The target is a DUF4936 domain-containing protein from Pigmentiphaga litoralis. The site is a mostly helical surface with an adjoining loop, and the binder, an 89-residue minibinder, meets it with its second and third helices.

Target sequence: MSVSSHLYVYYKLADADQAAARLLAFQVLDAGKPWCDRTALQRRPELRDGVSTWMETYENVWDIGALEHAINAAAISSGLSARLASPRHAEIFEDIPVSLDFGSIE

Starting binder: MRFAEKMRRWFEANEELIRERFRRSWERRGDVALGETKFQNVAIAVYSAAEGASSEESARRAFEKLLEILERDAGISREEAERLFDEVN

The predicted pose of the binder on its target:
Amino acid sequence: MSVSSHLYVYYKLADADQAAARLLAFQVLDAGKPWCDRTALQRRPELRDGVSTWMETYENVWDIGALEHAINAAAISSGLSARLASPRHAEIFEDIPVSLDFGSIE
Amino acid sequence: MRFAEKMRRWFEANEELIRERFRRSWERRGDVALGETKFQNVAIAVYSAAEGASSEESARRAFEKLLEILERDAGISREEAERLFDEVN
């Protein structure tokens, strides 16, 4: 067992909300840090009809339930959820191994 | 005692100390509001572990991350944090 899991949370927000949402989204990422190795905040480079798409990334998550509990609580309490133009969407991905690890690479 | 329960007791016993250390650290950095946010995120992690989403292993790993956060963002050394944790019954 050594499959790494990652959580991606994405949503849309109006251009006018991006400055305030940035501060709140980093607050949410911070709440996730005890449950994963790395966090990042990214967005699509283009606006479409005045709307931007952002993505929170949580890499190498060892407790998805605890992570989701923490970031969902933070998204509500920070006020981030109230500013969004869409719900928060979450997707879990696992690494697909490059090779079998059990001492038999060659 | 379950590790997540000990984490909760540790946090409650030392809440004011930890909060003040975040405040001092971020006051010097010019962003007291961010210091309070980072303190609240420690509380969220502790209560997320205690409220039932965590295994013993997951709670221990989260605590290791919290020790890193306390040292980096609150100026609480690992040794000090572990001593406070060990003093909780």

None of these binders has been made or tested; structures and binding effects alike are computed. Each step edits the parent, meaning the best design so far.

## Step 1: Ala49 and Ala53

The binder takes phenylalanine in place of Ala49, which rests on the target's Trp35, and tyrosine in place of Ala53, a loop residue grazing the target's Asp63 and Ala66. What happens to binding?

Result: It is predicted to suffer badly, and no reliable pose emerges. Two large rings may overcrowd this spot, though neither can be blamed individually.

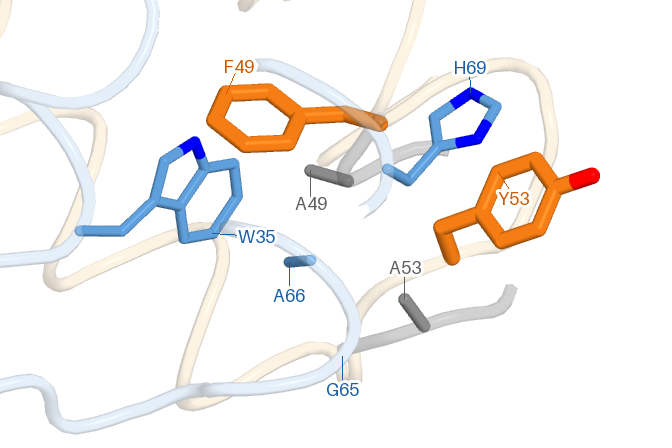
Phenylalanine 49 and tyrosine 53 near the target's Trp35, Ala66 and His69, with old side chains gray, new ones orange and target residues blue. Dashes in these pictures mark polar contacts in a single prediction; the text follows the consensus of the predictions, so the two can differ.

## Step 2: Ser58 and Lys65

In helix 3, Ser58 hydrogen-bonds to the target's Asp63, and Lys65 lies against the target's Pro34 and Trp62. What do alanine in place of Ser58 and proline in place of Lys65 do to affinity?

Result: They sharply reduce predicted affinity, leaving the pose uncertain. Alanine lacks the hydroxyl and proline disrupts helices, so either could be responsible.

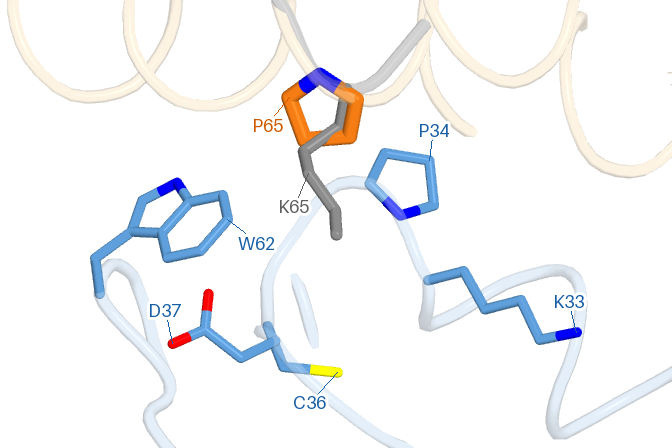
Proline 65, overlaid on the parent's pose, near the target's Pro34 and Trp62.

## Step 3: Thr37 and Ile44

In helix 2, Thr37 touches the target's Gln27, and Ile44 covers the target's Ala70 and Ala74. With arginine in place of both, does the variant at least match the parent?

Result: No, it is predicted to fall far short, with no dependable pose. A long, charged side chain probably suits the alanine patch poorly, although Arg37 may contribute.

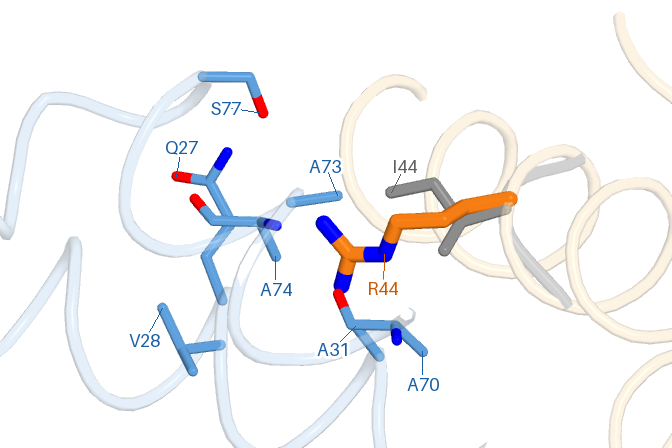
Arginine 44, overlaid on the parent's pose, near the target's Ala70, Ala73 and Ala74.

## Step 4: Ser54

The binder's loop residue Ser54 brushes the target's Trp35, Asp63 and Ala66. Does alanine in place of Ser54 weaken binding?

Result: No, predicted binding is about the same. Alanine only grazes Asp63, and the hydroxyl seems dispensable in this parent, which stays.

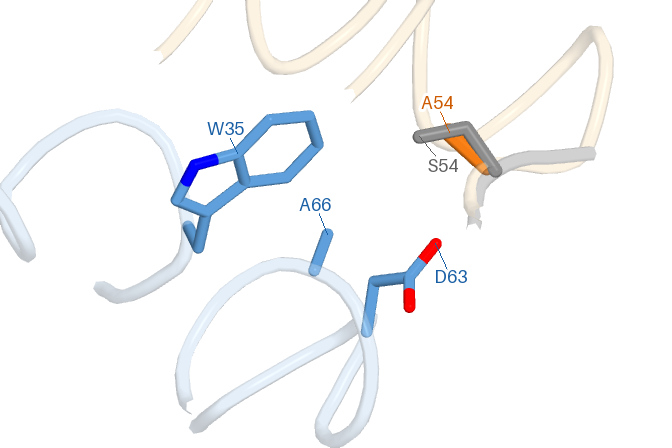
Alanine 54 near the target's Trp35, Asp63 and Ala66.

## Step 5: Ala53

Next comes lysine in place of Ala53, the loop residue skimming the target's Asp63 and Ala66. Would you keep it or drop it?

Result: Either way; predicted binding hardly shifts, so the parent stays. Lysine makes no lasting target contact, perhaps because it can bend toward solvent.

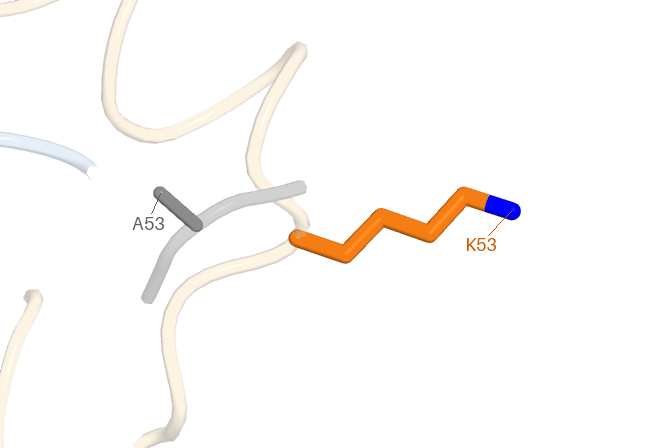
Lysine 53, with the parent overlaid on the new pose and no target residue close enough to draw.

## Step 6: Ser55

Ser55, in the same loop, has only slight contact with the target's Asp63. Does arginine in place of Ser55 leave binding unchanged?

Result: Yes, essentially unchanged in the prediction. Despite its opposite charge, arginine also just brushes Asp63, forming no salt bridge. The parent stays.

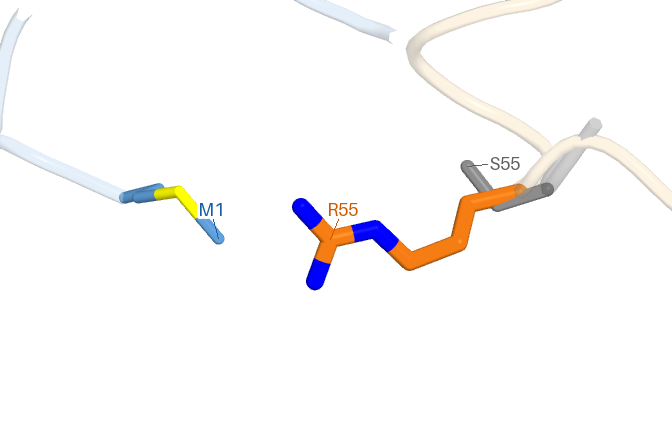
Arginine 55 with the target's Met1.

## Step 7: Met1

The binder's first residue has no stable contact with the target. How does binding respond to asparagine in place of Met1?

Result: It is predicted to improve, and this variant becomes the parent. Asparagine makes no stable contact either, so the interface does not explain the gain.

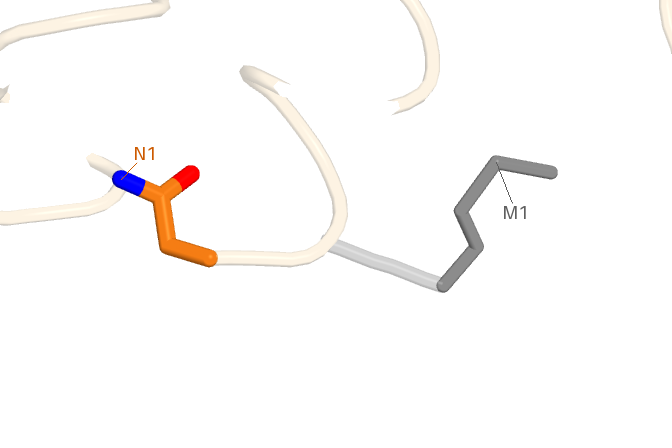
Asparagine 1, with the parent overlaid on the new pose and no target residue close enough to draw.

## Step 8: Gly52

Gly52, at the end of helix 2, scarcely reaches the target's Asp63 and Ala66. What does histidine in place of Gly52 do to affinity?

Result: It raises predicted affinity greatly and is carried forward. The ring settles against the target's Ala66 and His69, probably filling space that glycine leaves empty. The gain comes even though the binder's Glu51 loses a hydrogen bond to His69.

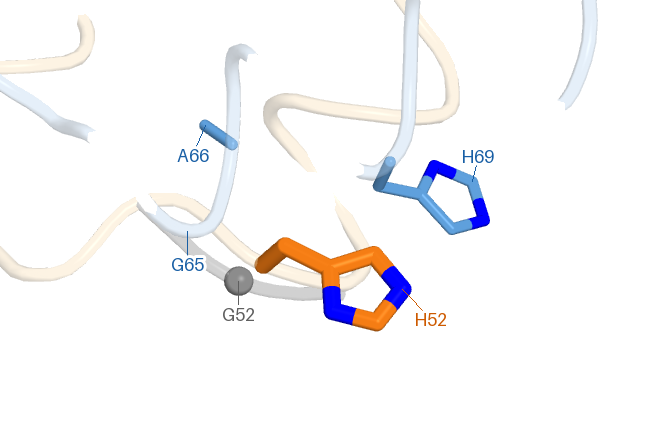
Histidine 52 beside the target's Gly65, Ala66 and His69.

## Step 9: Ile44 and Ala45

Ile44 now spans the target's Ala70, Ala73 and Ala74, while Ala45 sits on the target's Pro34. With leucine in place of Ile44 and tyrosine in place of Ala45, is the variant at least the parent's equal?

Result: No, it is predicted to be far worse. Leucine misses Ala74, while tyrosine contacts the target's Ala31 and Pro34 and hydrogen-bonds to the backbone of Asp30. The binder's Arg61 gains a salt bridge to the target's Asp37, but its Leu66 leaves Pro34 and its Ser58 loses a bond to Trp62. Tyrosine's bulk may shift the helices, though the edits are not separated.

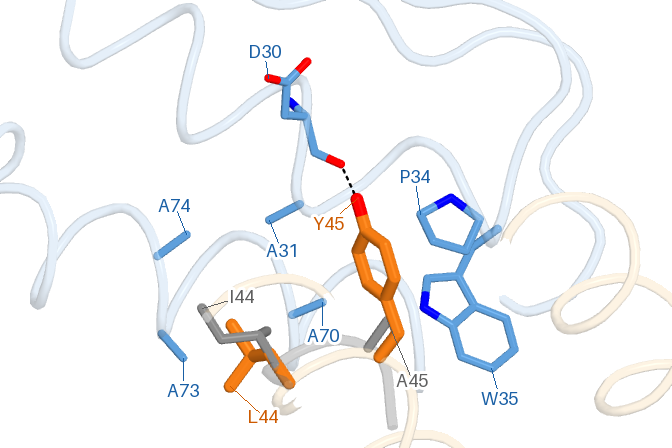
Leucine 44 and tyrosine 45 near the target's Asp30, Pro34, Ala70 and Ala74.

## Step 10: Ala53

In this parent, Ala53 lightly touches the target's Trp35, Asp63 and Ala66. Does valine in place of Ala53 make a weaker binder?

Result: Yes, a weaker one in the prediction. Valine presses on Trp35, and the hydrogen bonding between the binder's Ser58 and the target's Trp62 rearranges. A branched side chain may strain this loop where flexible lysine can move aside.

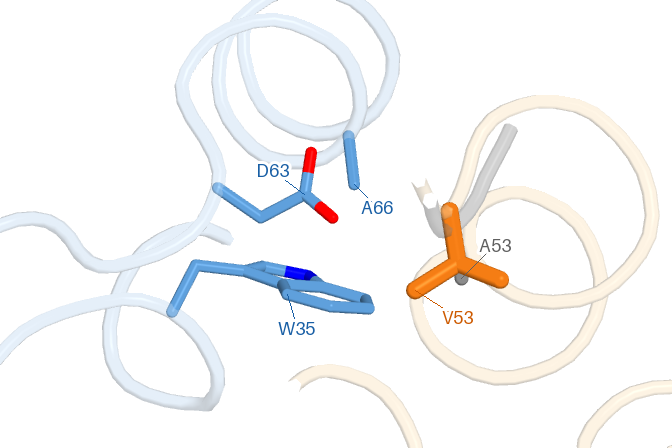
Valine 53 near the target's Trp35, Asp63 and Ala66.

## Step 11: Ser48 and Glu51

In helix 2, Ser48 lies against the target's Trp35, and Glu51 grazes the target's His69. Would you keep leucine in place of Ser48 together with histidine in place of Glu51?

Result: Either way; predicted binding barely moves, and the parent stays. Leucine adds contact with the target's His69 and Ala70, while His51 makes no steady contact. The binder's Lys65 gains a hydrogen bond, but Asn41 loses one and Ile44 slips off the target's Ala70 and Ala74. Gains and losses may cancel.

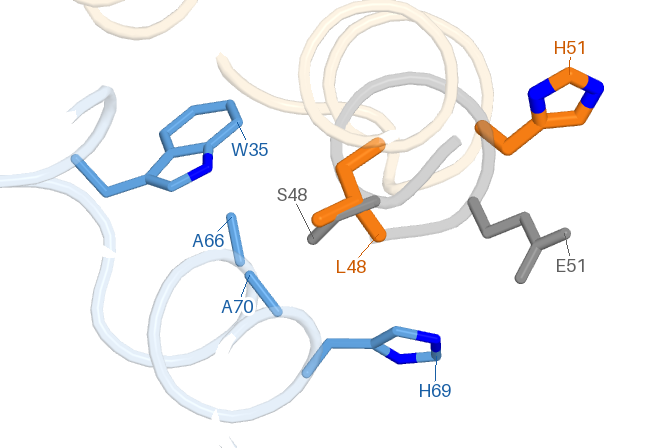
Leucine 48 and histidine 51 near the target's Trp35, His69 and Ala70.

## Step 12: Lys38

Lys38, in helix 2, forms a salt bridge with the target's Asp30. Is binding unchanged with isoleucine in place of Lys38?

Result: No, predicted binding goes down. Isoleucine holds no steady target contact, and losing the charge pair is the likely cost.

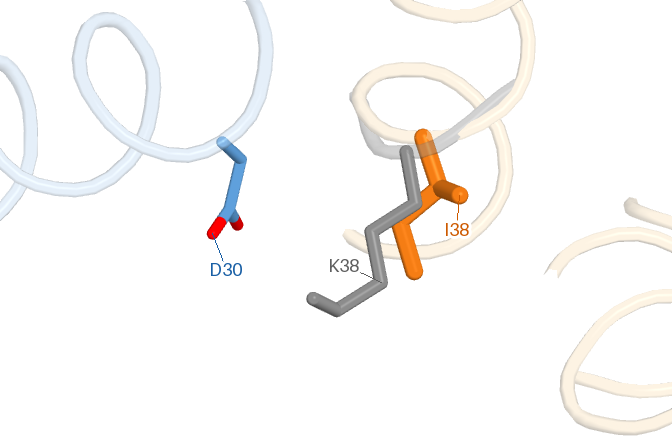
Isoleucine 38 with the target's Asp30.

## Step 13: Ala45

Ala45 rests on the target's Pro34. What is the effect of serine in place of Ala45?

Result: Little or none is predicted, so the parent stays. Serine keeps the Pro34 contact and hydrogen-bonds to the backbone of the target's Ala31, perhaps just repaying the cost of burying a hydroxyl.

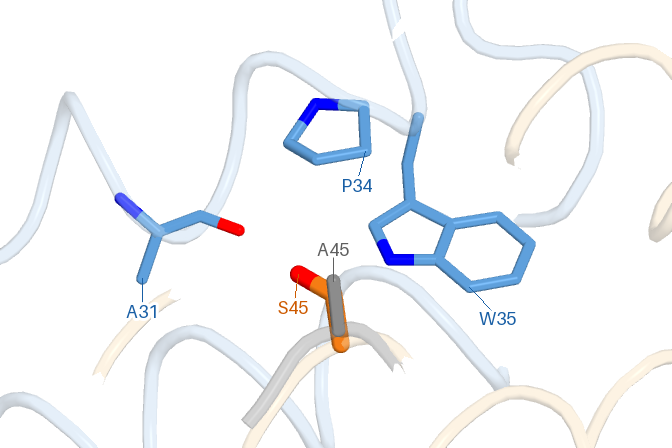
Serine 45 near the target's Ala31, Pro34 and Trp35.

## Step 14: Ile44

Ile44 covers the target's Ala70, Ala73 and Ala74. What does glutamine in place of Ile44 do to affinity?

Result: It lowers predicted affinity. Glutamine hydrogen-bonds to the target's His69 but keeps only Ala70 of the three alanines. The bond apparently cannot replace the lost nonpolar packing.

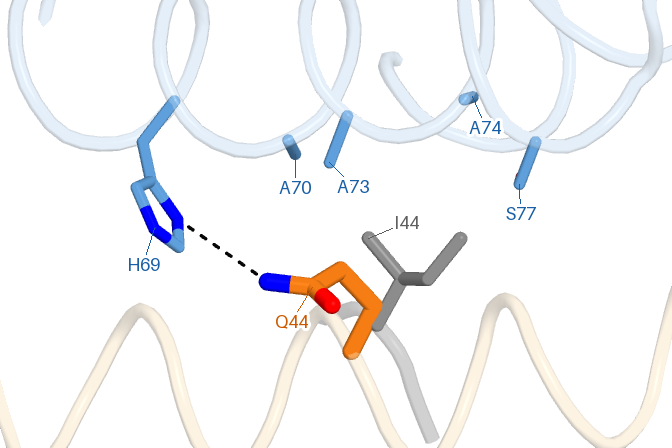
Glutamine 44 near the target's His69, Ala70, Ala73 and Ala74.

## Step 15: Ile44 and His52

The edits are aspartate in place of Ile44, over those same alanines, and phenylalanine in place of His52, which lies on the target's Ala66 and His69. Does this variant meet the parent's standard?

Result: No, it is predicted to fall short. Phenylalanine keeps both contacts, whereas aspartate holds none. That points to a charge being unwelcome on the alanine patch, though neither edit is tried alone.

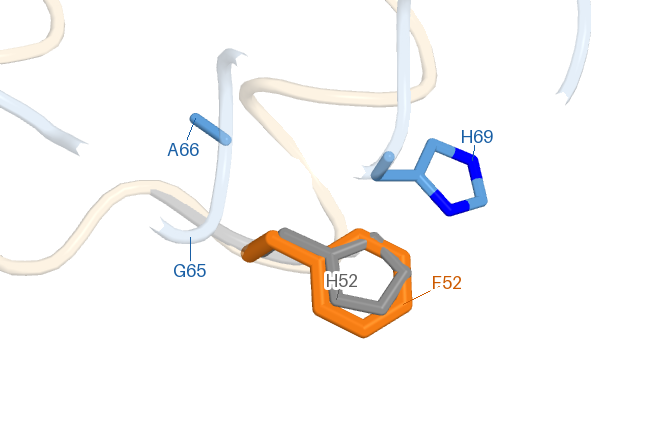
Phenylalanine 52 beside the target's Gly65, Ala66 and His69.

## Step 16: Asn41 and Ala45

Asn41, in helix 2, hydrogen-bonds to the backbone of the target's Gln27 and touches its Ala31; Ala45 sits on its Pro34. Do alanine in place of Asn41 and serine in place of Ala45 weaken binding?

Result: No, they are predicted to strengthen it, and both are kept. Ala41 fits against the target's Asp30 and Ala31, and Ser45 again bonds to the Ala31 backbone. The smaller residue may let the helix sit closer, even though the binder's Lys38 now nears the target's like-charged Lys33. Serine alone is neutral, so the gain likely comes from Ala41 or the combination.

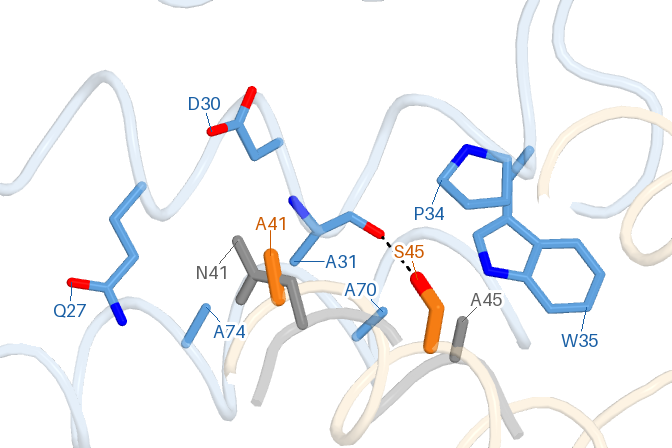
Alanine 41 and serine 45 near the target's Gln27, Asp30, Ala31 and Pro34.

## What this target wants

The best design carries Asn1, Ala41, Ser45 and His52. It is predicted to bind far better than the start, with a confidently modelled interface.

Final binder: NRFAEKMRRWFEANEELIRERFRRSWERRGDVALGETKFQAVAISVYSAAEHASSEESARRAFEKLLEILERDAGISREEAERLFDEVN

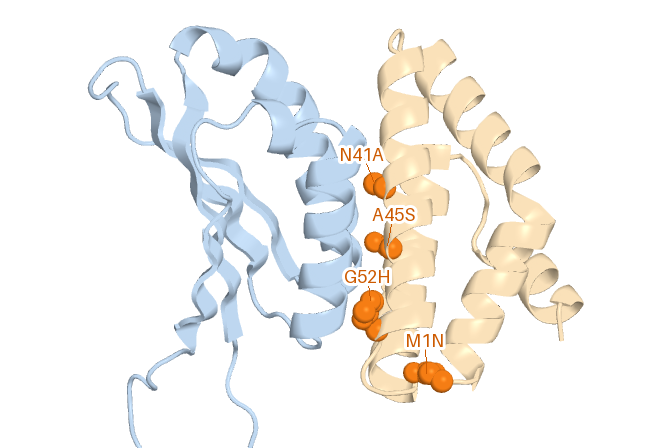
The final complex, with the target pale blue, the binder pale orange and side chains that differ from the start as orange spheres.

On helix 2, the predictions favor a positive charge at 38 for the target's Asp30, isoleucine at 44 over its alanine patch, and histidine at 52 against its Ala66 and His69. Small residues suit 41 and 45, facing the target's Ala31 and Pro34. On helix 3, the modelled interface relies on Ser58 bonding to the target's Asp63, and on Arg61, Ala62, Lys65, Leu66 and Ile69 packing around its Pro34, Trp35 and Trp62, though none is varied alone.

The predictions argue against polar or charged residues at binder position 44, valine at 53 and losing the charge at 38. Large rings at 45 or 49 and proline in helix 3 also look risky, on the evidence of paired edits only.